Binder changes against an NTP transferase domain-containing protein

The binder covered a broad surface of the NTP transferase domain-containing protein from Acinetobacter baumannii, spanning a largely hydrophobic helical patch, an exposed strand edge and the neighboring loops. All structures and binding outcomes here were computed, and none was tested experimentally.

Target sequence: MNKGYPITDLVILAGGQARRMNGLNKLLQQFDGDTQLLKIHQKLKSSVSEIWVNSHRDYSIYQSIVPDIKCFQDDASGFFGPLMGMKSAWSHVKADYVLFIPCDVTYIPTQVVAKLHSALRKNKQAQAAYVSINGDALYPFCLLNRE

Starting 94-residue minibinder: RKTPREILEELIAAGATADGMAEFLRRAGAVVVKDDGDDINFIYIPSTPVGQKVQKYMNERREEIKKMSNKEKRKVFMEAYARARKEVAEEAAQ

Computed backbone of the complex, before any changes:
Amino acid sequence: MNKGYPITDLVILAGGQARRMNGLNKLLQQFDGDTQLLKIHQKLKSSVSEIWVNSHRDYSIYQSIVPDIKCFQDDASGFFGPLMGMKSAWSHVKADYVLFIPCDVTYIPTQVVAKLHSALRKNKQAQAAYVSINGDALYPFCLLNRE
Amino acid sequence: RKTPREILEELIAAGATADGMAEFLRRAGAVVVKDDGDDINFIYIPSTPVGQKVQKYMNERREEIKKMSNKEKRKVFMEAYARARKEVAEEAAQ
């Protein structure tokens, strides 16, 4: 399918509860009978170039679900929230645009990448586009222009 | 003007953990894409009290939802989201 937008990499931010020592790996949880990693991959693989998982755990399990999945850790430990994972992505992603998503989103429409790009194209001064639902921002779900 | 990487590095160095994402987006001049019910794009909010309730409501109807079109799934999700927001707000007011 013609994407109609610049080459974009996807980074799934999977450091939340597991990195806070909760033990729960949300990327391996099931919704609608399918593992969350598989659901995200199936929904977005045709919309992006490379797919990365930011995580400190379970790489072999991720690779058993998606054999070619690429993983990386935060550059430094001890940080909470998504910013360190987002910053750490710079040594891995190569595309000029990167989409960050949390690992427990569901019902991702296949058009979301195109719509975020359309918003950036229409707002040349913006370096990022993000999504809100009824006034609630979906942090850290955002598309970045790396330049 | 600072790049997104430079903004991230500054916020991390300043120790911004609460509201750090909001401040990042503000400094990046981010544009919002609203999913307010008129479009085919729909995104579930994860891990928050609202998101947890939405996941519960959607799971209660899981088998029915599996049979739905994408448009029907989106309608059910928007209804669940509105319900969850209302219930969380009511709980916080107690």

In round 1, V31E+N41D appeared in the model to outbind the starting design. Binder strand residue 31 kept its backbone pairing with target Ala128 and Tyr130, while the glutamate gave up packing on Ala126 and Ala129 and hydrogen-bonded to Asn123. Binder loop residue 41, previously almost free, now met target Lys43 and Thr110 and paired with the Ile108 backbone. Either could have helped, and the pair became the working design.

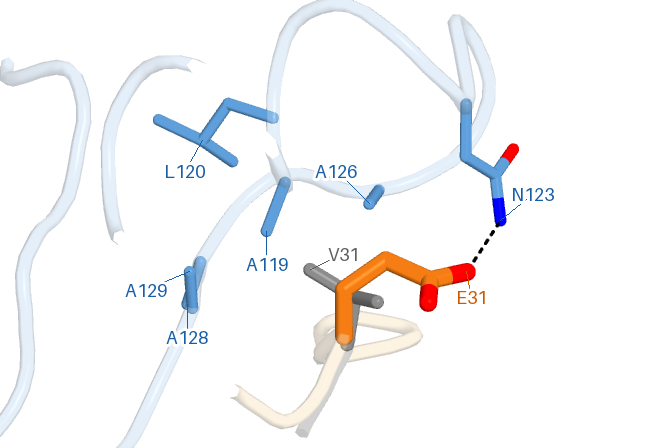
V31E near target Ala119 and Asn123, with the old side chain gray, the new one orange and target residues blue. These views use one predicted model apiece and draw its polar contacts as dashes; only those that persist from model to model count as bonds in the text.

Round 2 tried R1M+E31V+D36N, predicted to be on par with the working design. The binder lost hydrogen bonds to target Gln125 and Asn123, but Val31 recovered its alanine contacts, perhaps compensating. Binder Asn36 only grazed the target. Nothing was kept.

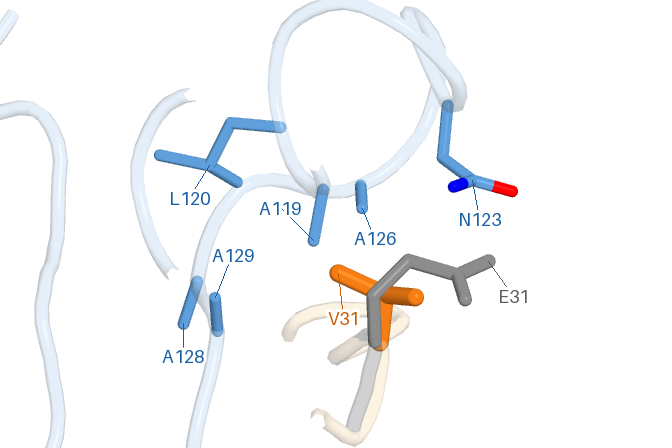
E31V among target Ala119, Asn123, Ala126 and Ala129.

With R1M+F24L+P46R in round 3, predicted binding was better. Binder Pro46 had made no steady contact, whereas arginine lay against target Phe31 and Asp104, hydrogen-bonded to Gln36 and Thr106, and paired with the Asp104 backbone, which proline cannot do as a donor. This plausibly outweighed binder Met1 losing target Gln125 and binder Leu24 losing target Leu144. All three were carried forward.

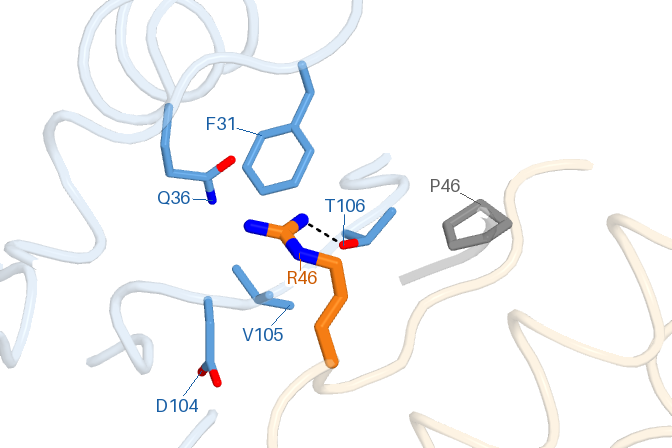
P46R near target Phe31, Gln36, Asp104 and Thr106, with the old binder laid onto the new pose.

According to the model, Y44F+I45P in round 4 decreased binding. Binder Phe44 kept the tyrosine's contacts, but Pro45 lost the isoleucine's packing on target Pro102 and Leu138, making it the likelier cause. The pair was dropped.

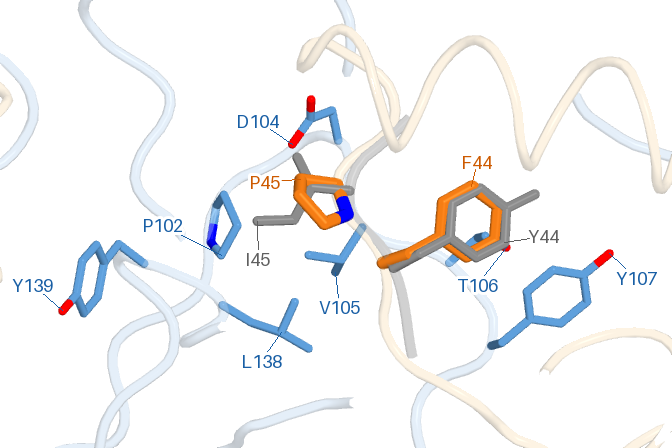
Y44F+I45P beside target Pro102, Thr106, Tyr107 and Leu138.

In round 5, the target was predicted to associate more readily with the A22P+L25M variant than with the working design. In the binder's second helix, Pro22 sat on target Tyr139 as alanine had. Binder Met25 kept target Tyr130, Tyr139 and Cys142 and also reached Ala128, suggesting that a flexible chain suited this aromatic patch. Both were kept.

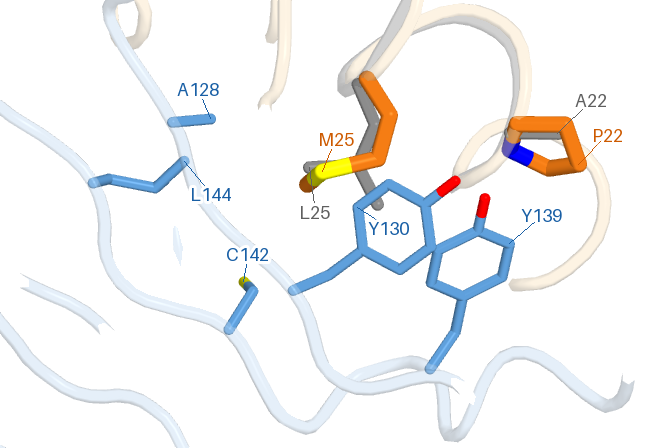
A22P+L25M against target Ala128, Tyr130, Tyr139 and Cys142.

With V50L+R85Q in round 6, the modeled binder appeared to match the working design. Binder Leu50 made fuller contact with target Asp136, and Gln85 preserved the arginine's hydrogen bond to the target Asn134 backbone while bonding to its side chain too. Binder Asp36 lost a salt bridge to target Lys115, possibly offsetting this. Neither change was kept.

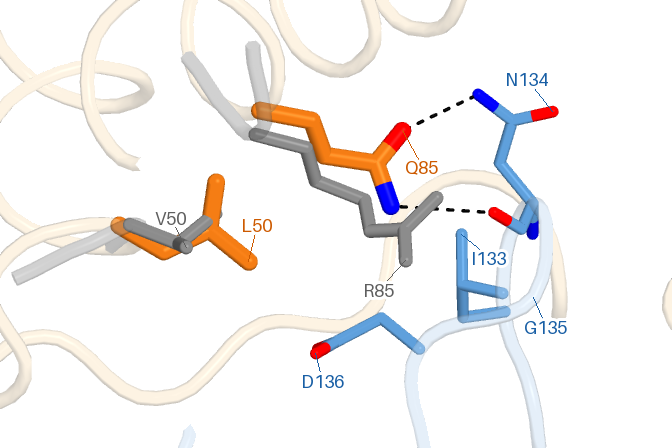
V50L+R85Q around target Asn134 and Asp136.

Round 7 brought E31V+D35W+R46L, predicted to be a poorer binder. Binder Trp35 spread over target Pro109, Val112, Lys115 and Val131, but hydrogen bonds to target Asn123, Asn134, Gln36 and Thr106 went with the replaced side chains. The added bulk apparently did not repay those losses, and the set was discarded.

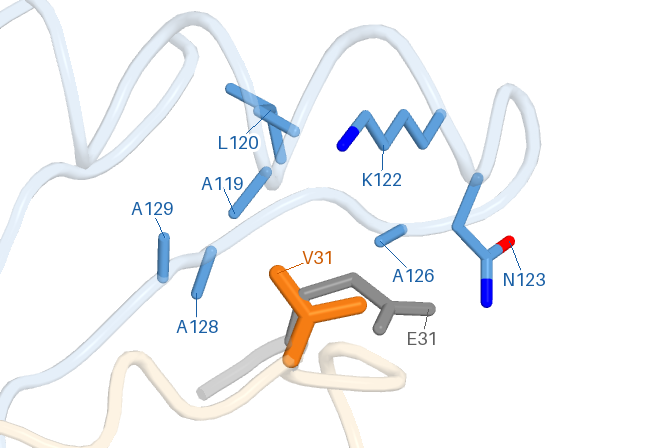
E31V beside target Ala119, Asn123 and Ala129.

When A18W+V33L+D35M was made in round 8, expected binding improved. Binder residue 18 had touched only target Pro82, and tryptophan extended this to Gly81 and Pro140, surfaces well suited to a flat ring. Binder Leu33 kept the valine's contacts with target Lys115 and Leu116, while binder Met35 exchanged target Ile133 and Asn134 for Pro109. Greater hydrophobic coverage was a plausible explanation, and all three joined the working design.

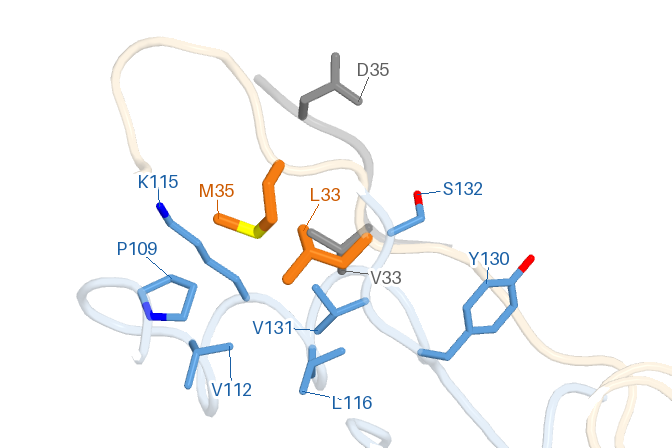
V33L+D35M near target Pro109, Lys115, Leu116 and Ser132.

The model had E31V+D36N+R46L decreasing binding sharply in round 9. Binder Val31 touched target Ala129 but lost the glutamate's reach to Leu120, Lys122 and Asn123. Binder Leu46 kept the arginine's contacts, though without its charge beside target Asp104, and residue 36 stayed off the target. Since E31V and D36N had been tolerated in round 2, their effect may have depended on context. None was kept.

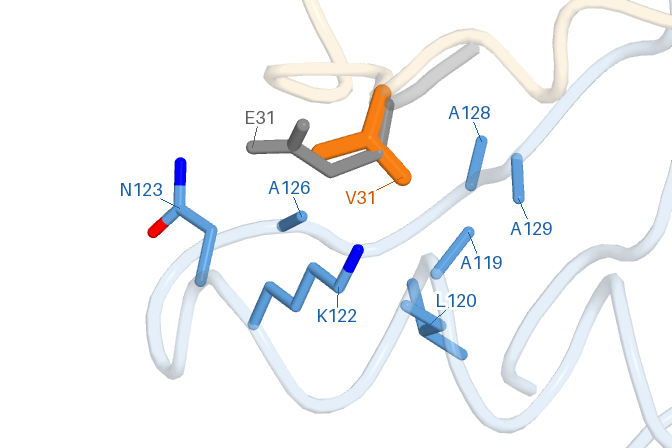
E31V near target Ala119, Leu120, Lys122 and Asn123.

In round 10, the D36N+G37D variant was predicted to associate far less readily than the working design. Neither binder loop position held the target before or after, so direct contacts did not explain the drop. The pair was discarded.

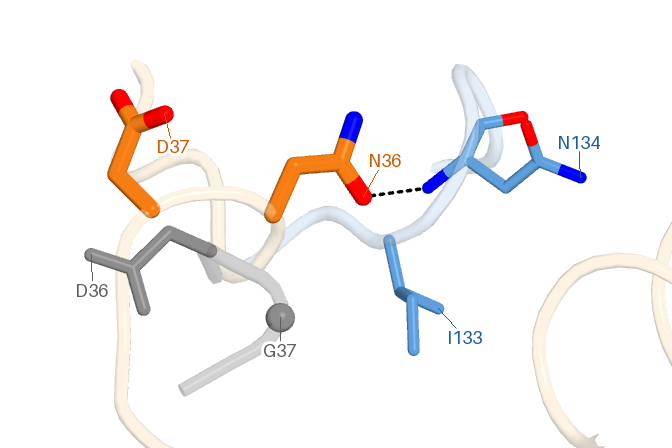
D36N+G37D with target Ile133 and Asn134.

With R5A+G29N+I65V in round 11, the binder was predicted to underperform the working design. Binder Ala5 still touched target Trp90 but lost the arginine's hydrogen bond to Ser91. Binder Asn29 gained one to the target Gln125 backbone, where glycine had only brushed the surface, and residue 65 stayed clear of the target. The set was dropped.

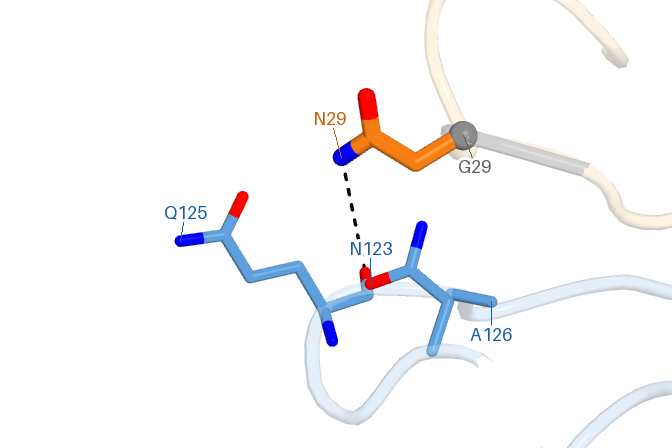
G29N near target Asn123, Gln125 and Ala126.

Round 12 tested A28V+E31V+I43F, likely a weaker binder by prediction. Binder Phe43 gained target Val105, Val131 and Phe141 but left Ile133, and binder Val28 shifted its packing from target Gln127 to Ala128. Binder Val31 again lost target Leu120, Lys122 and Asn123. The cause could not be isolated, and nothing was kept.

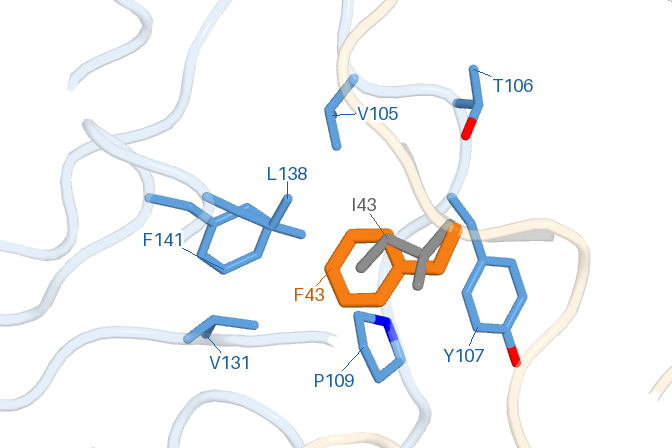
I43F among target Val105, Tyr107, Val131, Leu138 and Phe141.

With K34Q+D39N+V50E in round 13, expected binding was much poorer. Binder Gln34 gained a hydrogen bond to target Ser132, while residues 39 and 50 lost faint contacts with target Tyr107 and Asp136. Leucine had been tolerated at binder position 50, so repulsion between the new glutamate and target Asp136 was one possible cause. The set was discarded.

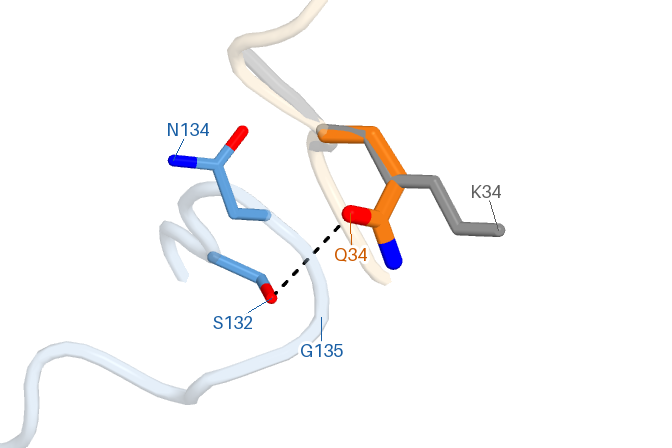
K34Q beside target Ser132, Asn134 and Gly135.

According to the model, R5A+G29N in round 14 reduced binding. As in round 11, the binder lost its hydrogen bond to target Ser91 and gained one to Gln125, so I65V was not needed for a decline. The pair was dropped.

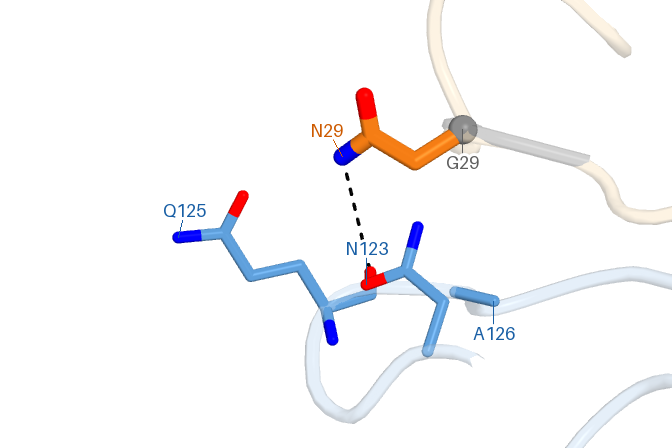
G29N alongside target Asn123, Gln125 and Ala126.

In round 15, the G29N+G37D variant was predicted to associate about as readily as the working design and was not kept. Binder Asn29 again bonded to target Gln125, and Asp37 made no steady contact, though neighboring Asp38 formed a salt bridge with target Lys115. This pointed toward R5A as the liability in rounds 11 and 14, and suggested that G37D alone did not explain round 10.

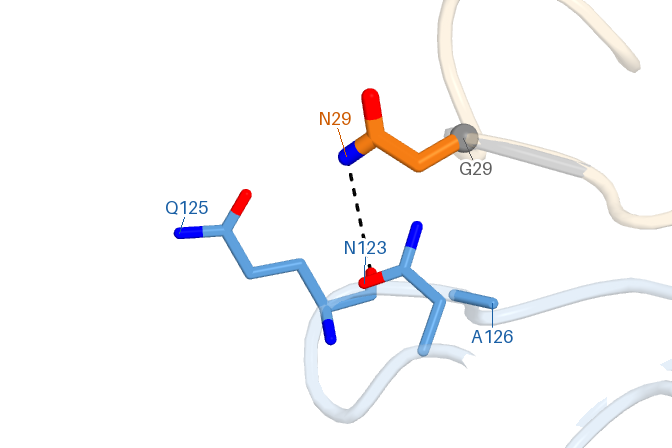
G29N with target Asn123, Gln125 and Ala126.

The best design was the one from round 8, carrying R1M+A18W+A22P+F24L+L25M+V31E+V33L+D35M+N41D+P46R. It was predicted to bind far better than the start, with a confidently modeled interface.

Final sequence: MKTPREILEELIAAGATWDGMPELMRRAGAEVLKMDGDDIDFIYIRSTPVGQKVQKYMNERREEIKKMSNKEKRKVFMEAYARARKEVAEEAAQ

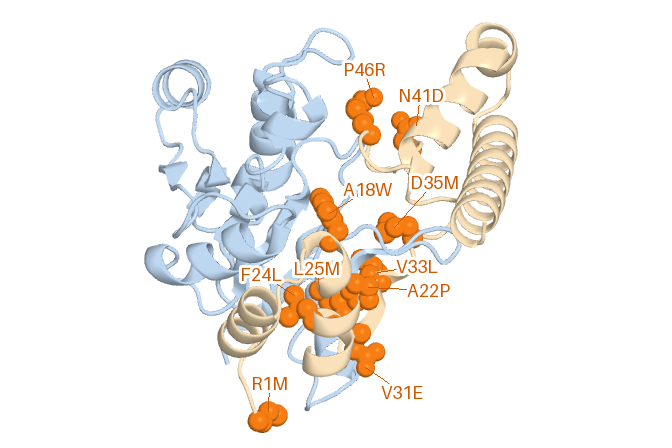
The whole final complex, with the target pale blue, the binder pale orange and changed side chains as orange spheres.

Overall, the predictions favored hydrophobic binder side chains over the target's helical patch and its surroundings: Leu8 and Ile12 on target Leu83 and Lys87, Trp18 and Met21 on target Pro82 and Pro140, and Met25 on target Tyr130 and Tyr139. Binder residues 31 to 35 paired with the target backbone at Ala128, Tyr130 and Ser132, generally doing best with a long polar side chain at 31. Binder Ile43 and Ile45 covered target Leu138, Arg46 lay beside target Asp104, and Tyr81 and Arg85 held the target loop from Ile133 to Asp136.

Because changes came in groups, individual preferences remained inferences. The predictions favored keeping the long, basic side chains at binder positions 5 and 46, and avoiding proline at 45, an acid at 50 and, less certainly, valine at 31 or asparagine at 36.